User: The target is a sodium-independent anion transporter from Rhodobacterales, possibly just one domain of it, and the design is a 67-residue minibinder.

Target sequence: MQTDPIVLNLRIDQSLYFANAQFLEDYIYDRIVDDTRLKNVVLMCSAVNEIDLSALEALELINIRLKELGITLSLSEVKGPVMDQLDRSHLVEHLTGSIYLSQYDAFRALSQPSVSGVAAQD

Starting binder: MPLDRAFRGYSFFIIYAELADREEAAVAVIERDGDRPYVHLSRFPVDADTSDDEVRERALREALRRQ

Predicted structure:
Amino acid sequence: MQTDPIVLNLRIDQSLYFANAQFLEDYIYDRIVDDTRLKNVVLMCSAVNEIDLSALEALELINIRLKELGITLSLSEVKGPVMDQLDRSHLVEHLTGSIYLSQYDAFRALSQPSVSGVAAQD
Amino acid sequence: MPLDRAFRGYSFFIIYAELADREEAAVAVIERDGDRPYVHLSRFPVDADTSDDEVRERALREALRRQ
Repeated sequence: MQTDPIVLNLRIDQSLYFANAQFLEDYIYDRIVDDTRLKNVVLMCSAVNEIDLSALEALELINIRLKELGITLSLSEVKGPVMDQLDRSHLVEHLTGSIYLSQYDAFRALSQPSVSGVAAQD
Repeated sequence: MPLDRAFRGYSFFIIYAELADREEAAVAVIERDGDRPYVHLSRFPVDADTSDDEVRERALREALRRQ
């Protein structure tokens, strides 16, 4: 997997619900504390078939907390039914990063800030 | 106790993180009949060939060693 030191790439193995969203939140914060170079977090959702309401609220909080630290939250490889859930939520309205079709697209955008800036404007 | 039978009492949530110099697995081990969100948290390095089952097995062994 291609990496950049300012990007934290995460992949989760299942759908998100209350209990595991809390674990994800705690893990993200621990990583941010341990590596102050990070400017972007990307959550690859390829194994995610559902996000319950409590998990959506957790993601909204993560987005806000990361924003306060100058760090973006992005998603990649979001399945259609999950995208429909996200579109109805407050997360999409306030997401500081982008939702990328593929992990490759996320890598290209975030490893090359000028490309990311153009995509975000559209 | 054989690890295969121990698996039946637990479930797992895995986060894989791509770090600058390594890949890491972070695992919450969850007891199915337990009252807590999880009984053990593990973090350890992995590589591209490490399977989900391999990750679960290592995390469970660590959880059971605590007991």

Where does the binder sit?

Reply: Along the target strand running from Ile6 to Ile12, and against a helix carrying Phe23, Tyr27 and Arg31. The binder's first strand pairs with the target backbone at Asn9, Arg11 and Asp13, while side chains across its sheet cover the helix. Every structure and outcome here is a computed prediction, with no laboratory measurement behind it. Each round makes substitutions in the best binder so far, called the template.

User: The first round is F12Y/E18D. Binder Phe12 and Glu18 make backbone hydrogen bonds to target Gln14 and Asn9, respectively. Is this an improvement or a regression?

Reply: Neither; it is predicted to perform on par, so the template stays. Tyr12 and Asp18 keep those bonds, probably because main-chain pairing depends little on these side chains.

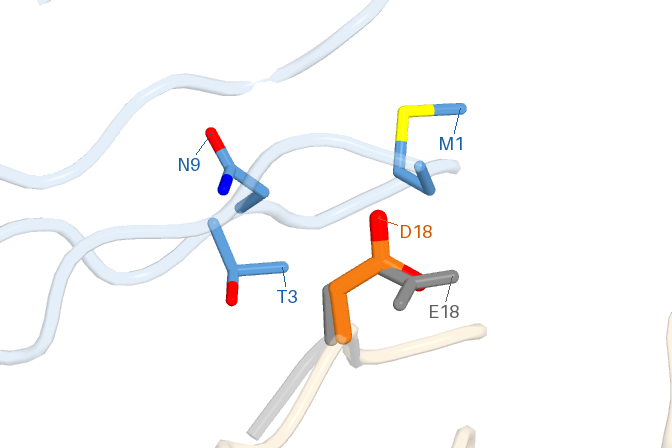
E18D beside target Thr3 and Asn9, with the old side chain gray, the new one orange and target residues blue. In every panel, a dashed line is a polar contact in that particular model; the text counts only contacts that most of the models share.

User: In F12A/L19F, binder Phe12 bonds to target Gln14 through its backbone, and Leu19 rests against target Arg31. Would this be a stronger or a weaker candidate?

Reply: It seems equivalent in the prediction and is not kept. Ala12 preserves the backbone bond, suggesting the ring there is dispensable. Phe19 reaches target Leu8 as well as Arg31, without evident benefit.

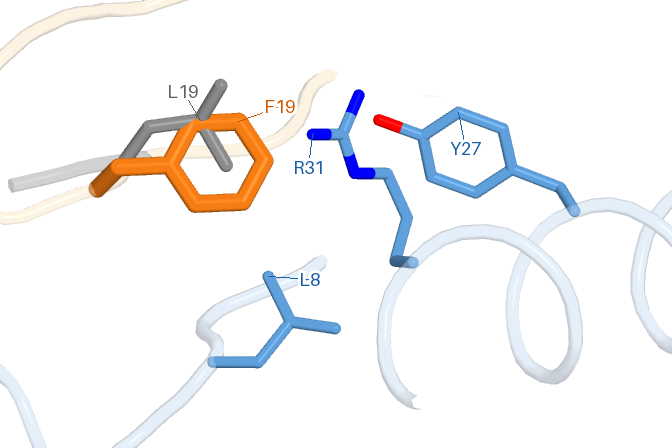
L19F with target Leu8, Tyr27 and Arg31.

User: Next is F13S/R43M. Binder Phe13 nestles among target Ile12, Gln14, Leu16, Asn20 and Phe23. Binder Arg43 lies on target Tyr27 and forms a salt bridge with Asp30. Does the variant bind more or less avidly?

Reply: Less avidly, the prediction suggests. Ser13 touches only target Phe23, and Met43 keeps Tyr27 but loses the salt bridge. A small polar serine probably leaves a largely hydrophobic pocket unfilled, though the two effects are not separated.

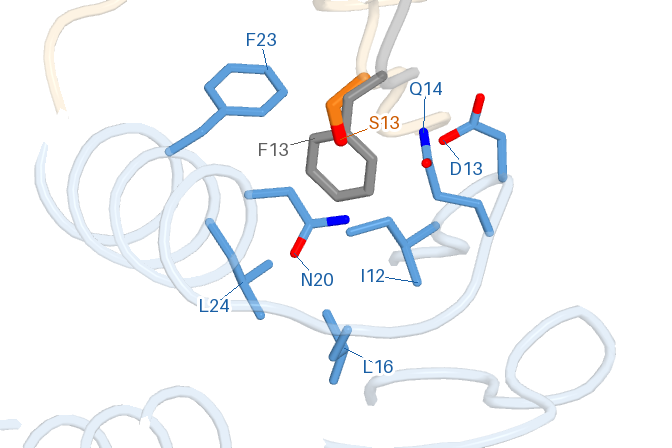
F13S among target Ile12, Gln14, Leu16, Asn20 and Phe23.

User: Y16R/A28S/R43K changes binder Tyr16, which lies along target Arg11, Ala28, which touches target Phe23, and Arg43 with its Tyr27 and Asp30 contacts. Is binding diminished?

Reply: No, predicted binding is undiminished, though no better, and the template stays. Arg16 keeps the backbone pairing despite facing a like charge, and Ser28 still meets target Phe23. Lys43 lacks the bridge to target Asp30, which hints that losing binder Phe13 is the greater cost in the previous round.

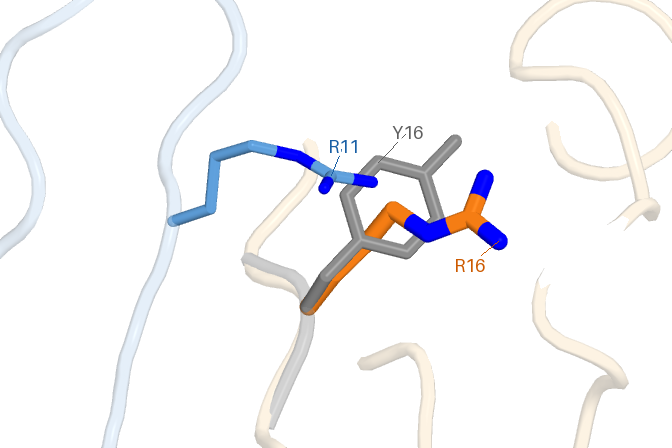
Y16R next to target Arg11.

User: In R5E/Y16S, binder Arg5 is a loop residue with no stable target contact, and Tyr16 pairs with target Arg11. Could this boost avidity?

Reply: No, computed binding likely stays level. Glu5 remains off the interface, while Ser16 keeps the pairing and adds a hydrogen bond to target Arg11. The backbone seems to be what counts at this position.

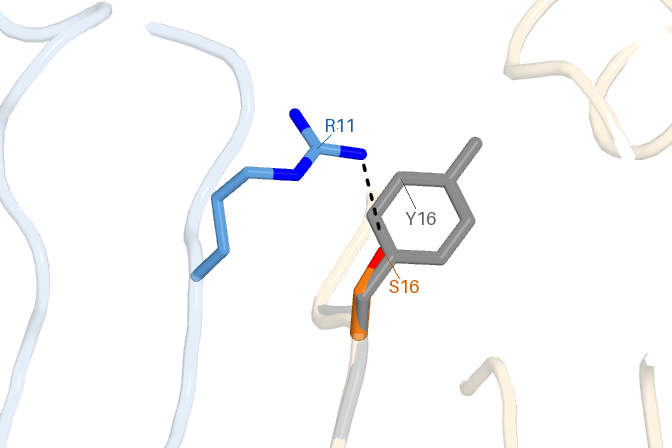
Y16S next to target Arg11.

User: Now I14Y/A26F. Binder Ile14 pairs with target Asp13, and Ala26, on the second strand, faces target Phe23 and Tyr27. Is binding up, down or flat?

Reply: Down, by prediction. Both new rings keep their positions' partners, but binder Ile15 loses target Phe23, and binder Arg56 loses its salt bridge to Asp13. The added bulk may shift the sheet against the helix, with either substitution potentially responsible.

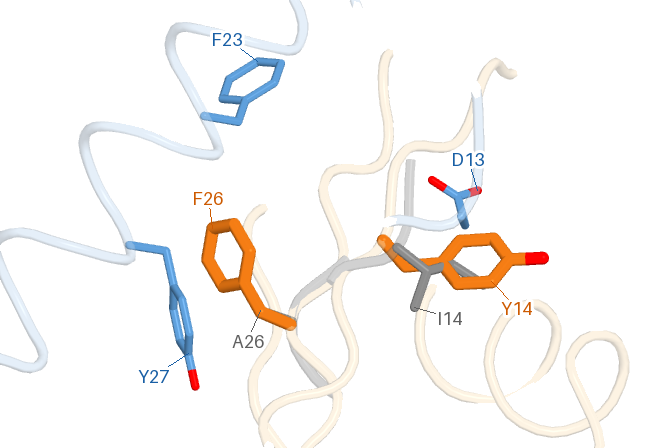
I14Y/A26F with target Asp13, Phe23 and Tyr27.

User: I14W/A17V replaces binder Ile14, the partner of target Asp13, and Ala17, which touches target Tyr27. Improvement or regression?

Reply: A large predicted regression. Trp14 still touches target Asp13, but its backbone hydrogen bonds are gone. Val17 adds target Leu10, while binder Ile15 and Ala26 lose Phe23. Larger side chains at one or both positions plausibly pry the paired strands apart.

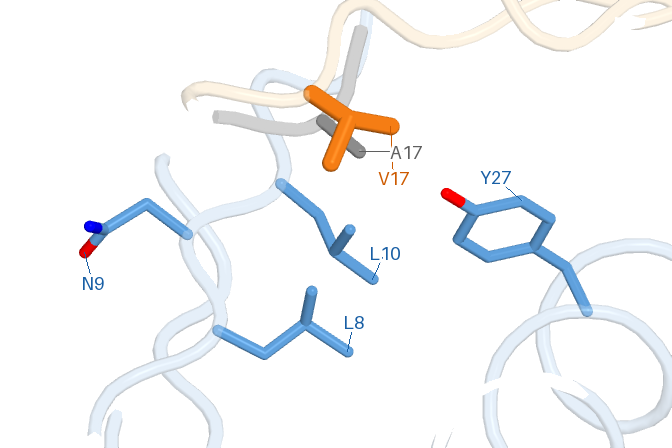
A17V with target Leu8, Asn9, Leu10 and Tyr27.

User: Consider F12K/E24N/A26D. Binder Phe12 bonds to target Gln14, Glu24 to target Tyr27 and Arg31, and Ala26 sits against target Phe23 and Tyr27. A stronger or a weaker candidate?

Reply: Far weaker, it seems from the prediction. The binder has no reliable placement, so new contacts cannot be read. One plausible cause is the cost of burying charged Asp26 against aromatic rings, but the other substitutions may contribute.

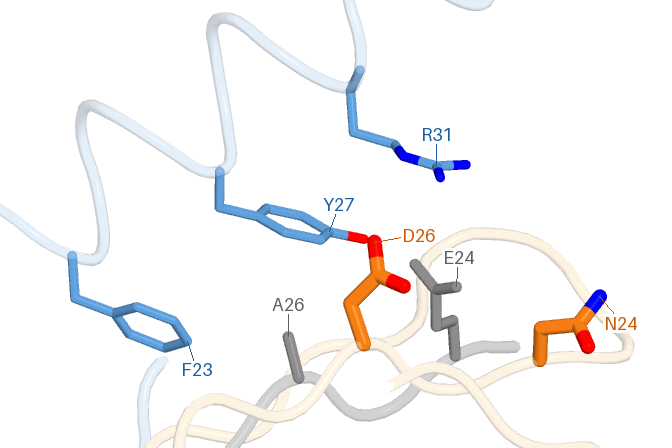
A26D and E24N laid onto the template's pose, with target Phe23, Tyr27 and Arg31.

User: In A20E/A28L, binder Ala20 is in a loop that grazes target Thr3, and Ala28 touches target Phe23. More or less avid?

Reply: More avid, as modelled, and this becomes the template. Glu20 forms a salt bridge with target Arg37, and Leu28 spans target Asn20 and Phe23. The charge pair, the fuller helix coverage or both could explain the gain.

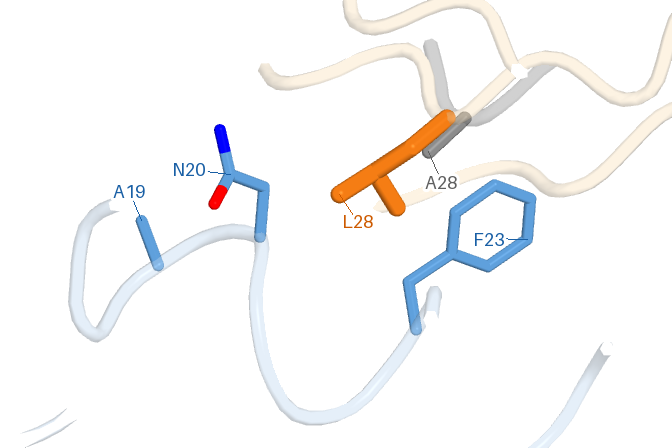
A28L with target Ala19, Asn20 and Phe23.

User: On that template, E20L/E24A/R43P replaces binder Glu20, bridged to target Arg37, Glu24, hydrogen-bonded to target Tyr27, and Arg43, which meets target Tyr27 and Asp30. Is binding diminished?

Reply: Yes, predicted binding is diminished. Leu20 touches target Pro5 and Pro43 stays on Tyr27, but the polar bonds at these positions vanish, and binder Leu41 leaves target Phe23. Proline lacks a backbone amide hydrogen, so it may also unsettle the binder's third strand.

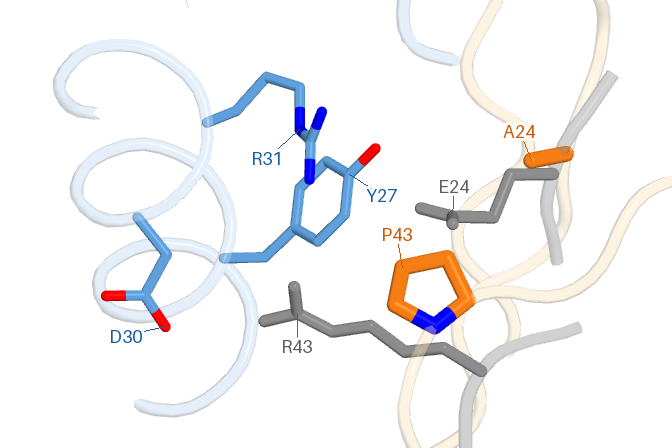
R43P and E24A with target Tyr27, Asp30 and Arg31.

User: With A17L/L19N/R43Q, binder Ala17 starts on target Tyr27, Leu19 on Arg31, and Arg43 on Tyr27 and Asp30. Could this boost avidity?

Reply: No, binding is expected to stay level, and the template is unchanged. Leu17 and Gln43 only brush the target, while Asn19 hydrogen-bonds to the backbone of target Val7 and Asn9. Those bonds may offset the lost packing.

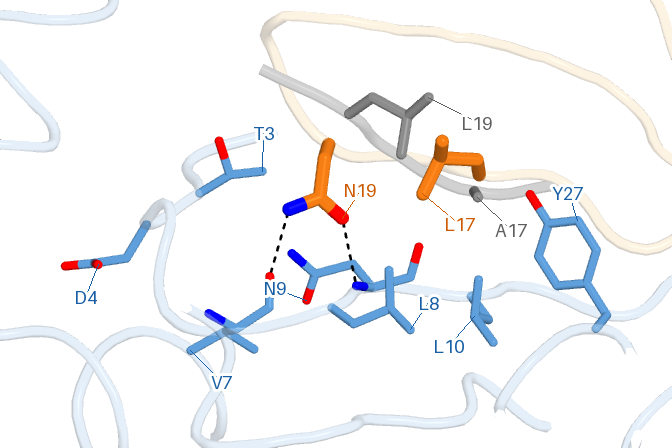
L19N and A17L with target Val7, Leu8, Asn9, Leu10 and Tyr27.

User: Then E18K/L19A/R56P. Binder Glu18 pairs with target Asn9, Leu19 touches target Arg31, and Arg56 reaches from the binder's helix to bridge target Asp13. Up, down or flat?

Reply: Flat, by prediction. Lys18 keeps the backbone pairing despite the reversed charge, Ala19 touches target Leu8, and Pro56 makes no lasting contact. The bridge to target Asp13 therefore looks dispensable here.

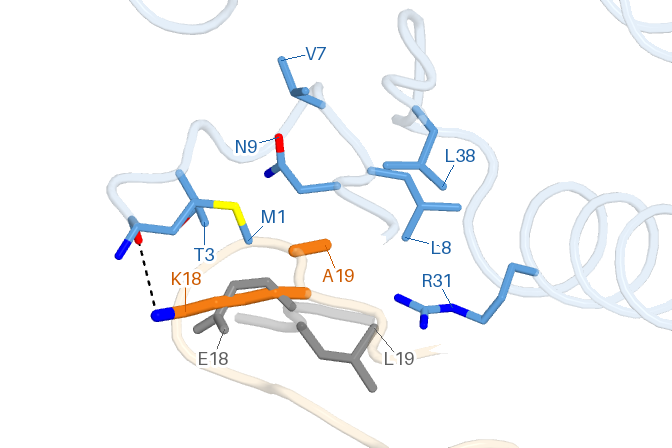
E18K and L19A with target Leu8, Asn9 and Arg31.

User: D21G/V39F/S51T changes binder Asp21 and Ser51 in loops and Val39 in the third strand. None is in consistent contact with the target. Improvement or regression?

Reply: A predicted improvement, and it becomes the template. The new residues make no consistent contact either, so direct interactions do not explain it. Binder Leu19 gains target Leu8 and Asp35, while some contacts elsewhere lapse. Flexible Gly21 might let the neighbouring loop resettle, but no substitution is isolated.

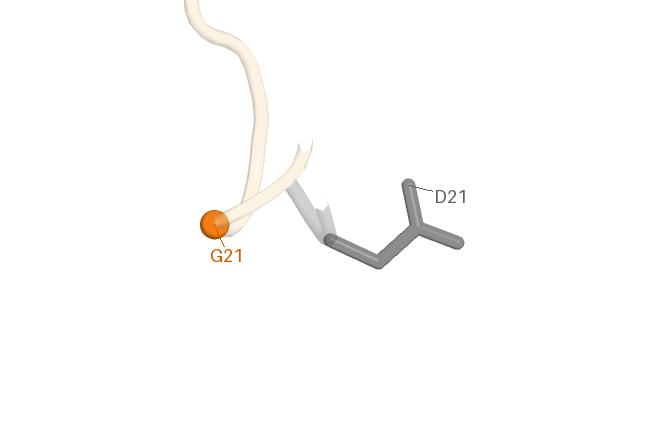
D21G, with the old binder laid onto the new pose and no target residue near enough to draw.

User: In Y16Q/H40F, binder Tyr16 lies along target Arg11, and His40 has no regular partner on the target. Stronger or weaker?

Reply: Neither; the modelled binding seems equivalent, so the template stays. Gln16 keeps the backbone pairing and adds a hydrogen bond to target Arg11, while Phe40 remains unengaged. Binder position 16 again looks permissive.

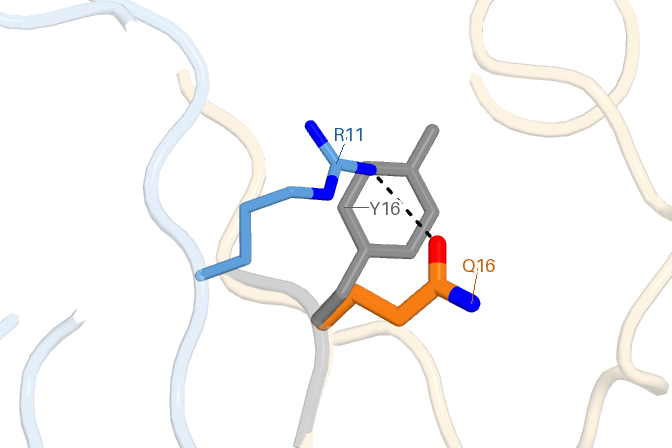
Y16Q next to target Arg11.

User: Next is L19P/E24A/R56W. Binder Leu19 now rests on target Leu8, Asp35 and Leu38, Glu24 holds target Tyr27 and Arg31, and Arg56 bridges target Asp13. Does it bind more or less avidly?

Reply: Far less avidly, the prediction suggests. Pro19 only skims the target, and Ala24 and Trp56 have no stable partners. Binder Ala26 also loses target Tyr27, and Leu28 loses Phe23. Since variants with phenylalanine, asparagine or alanine at position 19 hold level, proline may be distorting the pairing strand. Losing binder Glu24 could matter too.

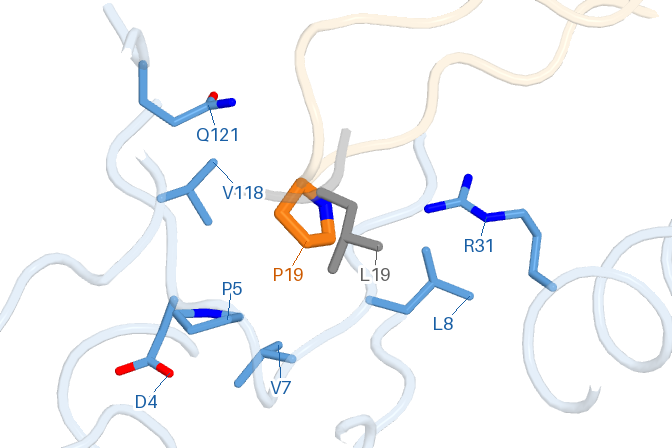
L19P with target Asp4, Pro5, Val7, Leu8 and Arg31.

User: For E20K/E23K/L28V, binder Glu20 bridges target Arg37 but lies near Asp35, Glu23 grazes target Arg11, and Leu28 covers target Phe23. Is binding diminished?

Reply: No, it is predicted to be about the same, and the template stays. Lys20 bridges target Asp35 and touches Ile6, while Val28 keeps Phe23. With both charges on offer nearby, the binder loop can apparently trade one partner for the other.

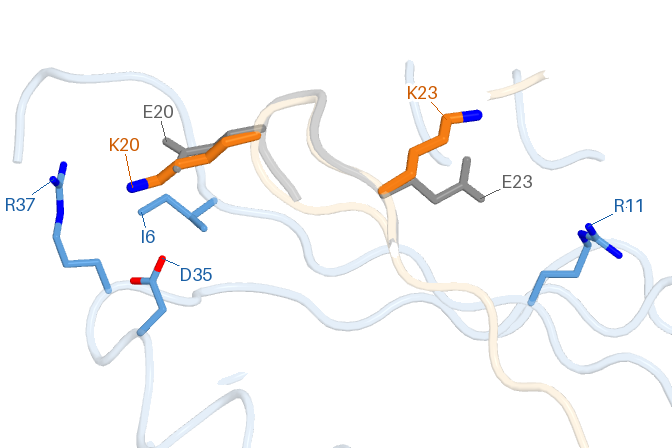
E20K and E23K with target Ile6, Arg11, Asp35 and Arg37.

User: I14Y/A26F comes up again on the current template, where binder Ile14 pairs with target Asp13 and Ala26 touches target Tyr27. Could it boost avidity here?

Reply: No, it likely reduces binding, and the predicted drop is large. Tyr14 keeps the strand pairing but loses its other backbone hydrogen bond to target Asp13. Phe26 meets target Phe23 and Tyr27, while binder Arg43 loses Tyr27 and Arg56 loses Asp13. Crowding is again a reasonable inference, without showing which ring is responsible.

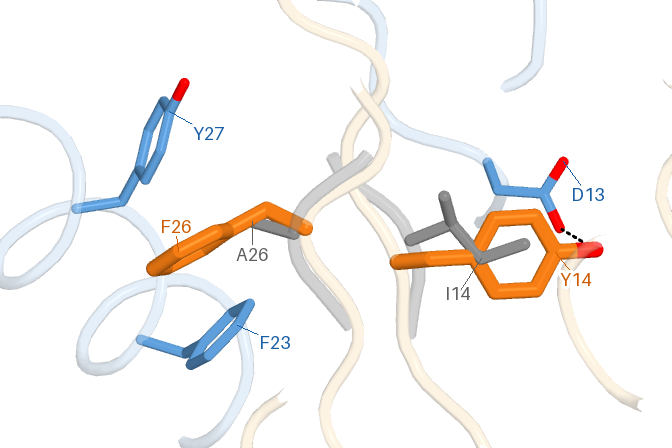
I14Y/A26F beside target Asp13, Phe23 and Tyr27.

User: Which design is best overall?

Reply: The one carrying A20E/D21G/A28L/V39F/S51T. It is predicted to bind better than the start, and its interface is modelled with confidence.

Final binder: MPLDRAFRGYSFFIIYAELEGREEAAVLVIERDGDRPYFHLSRFPVDADTTDDEVRERALREALRRQ

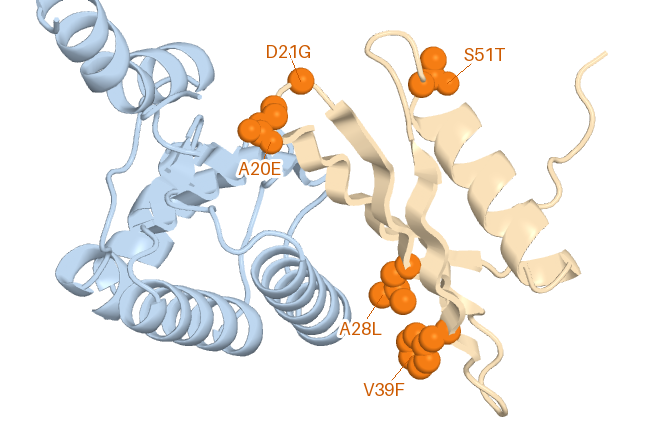
The whole final complex, with the target pale blue, the binder pale orange and side chains that differ from the start as orange spheres.

User: What does this target want from a binder?

Reply: The predictions favor an undistorted strand whose positions 14, 16 and 18 pair with the backbone of target Asp13, Arg11 and Asn9. Side chains at binder positions 12, 16 and 18 can vary considerably, whereas every variant with an aromatic replacing Ile14 fares worse, always alongside another substitution.

Against the target helix, they favor a closely fitted, mostly hydrophobic face. Binder Phe13 fills the pocket by target Leu16 and Phe23. Binder Ile15, Leu41, a small Ala17 and Ala26, and leucine or valine at 28 cover the surface around target Phe23 and Tyr27. At the rim, they favor keeping binder Glu24 for target Tyr27 and Arg31, and accept either charge at binder position 20, near target Asp35 and Arg37.

They disfavor shrinking binder Phe13, adding bulk at 14, putting bulk or charge at 26, removing Glu24, and placing proline in the contacting strands. Each of these cautions is inferred from substitutions made in combination.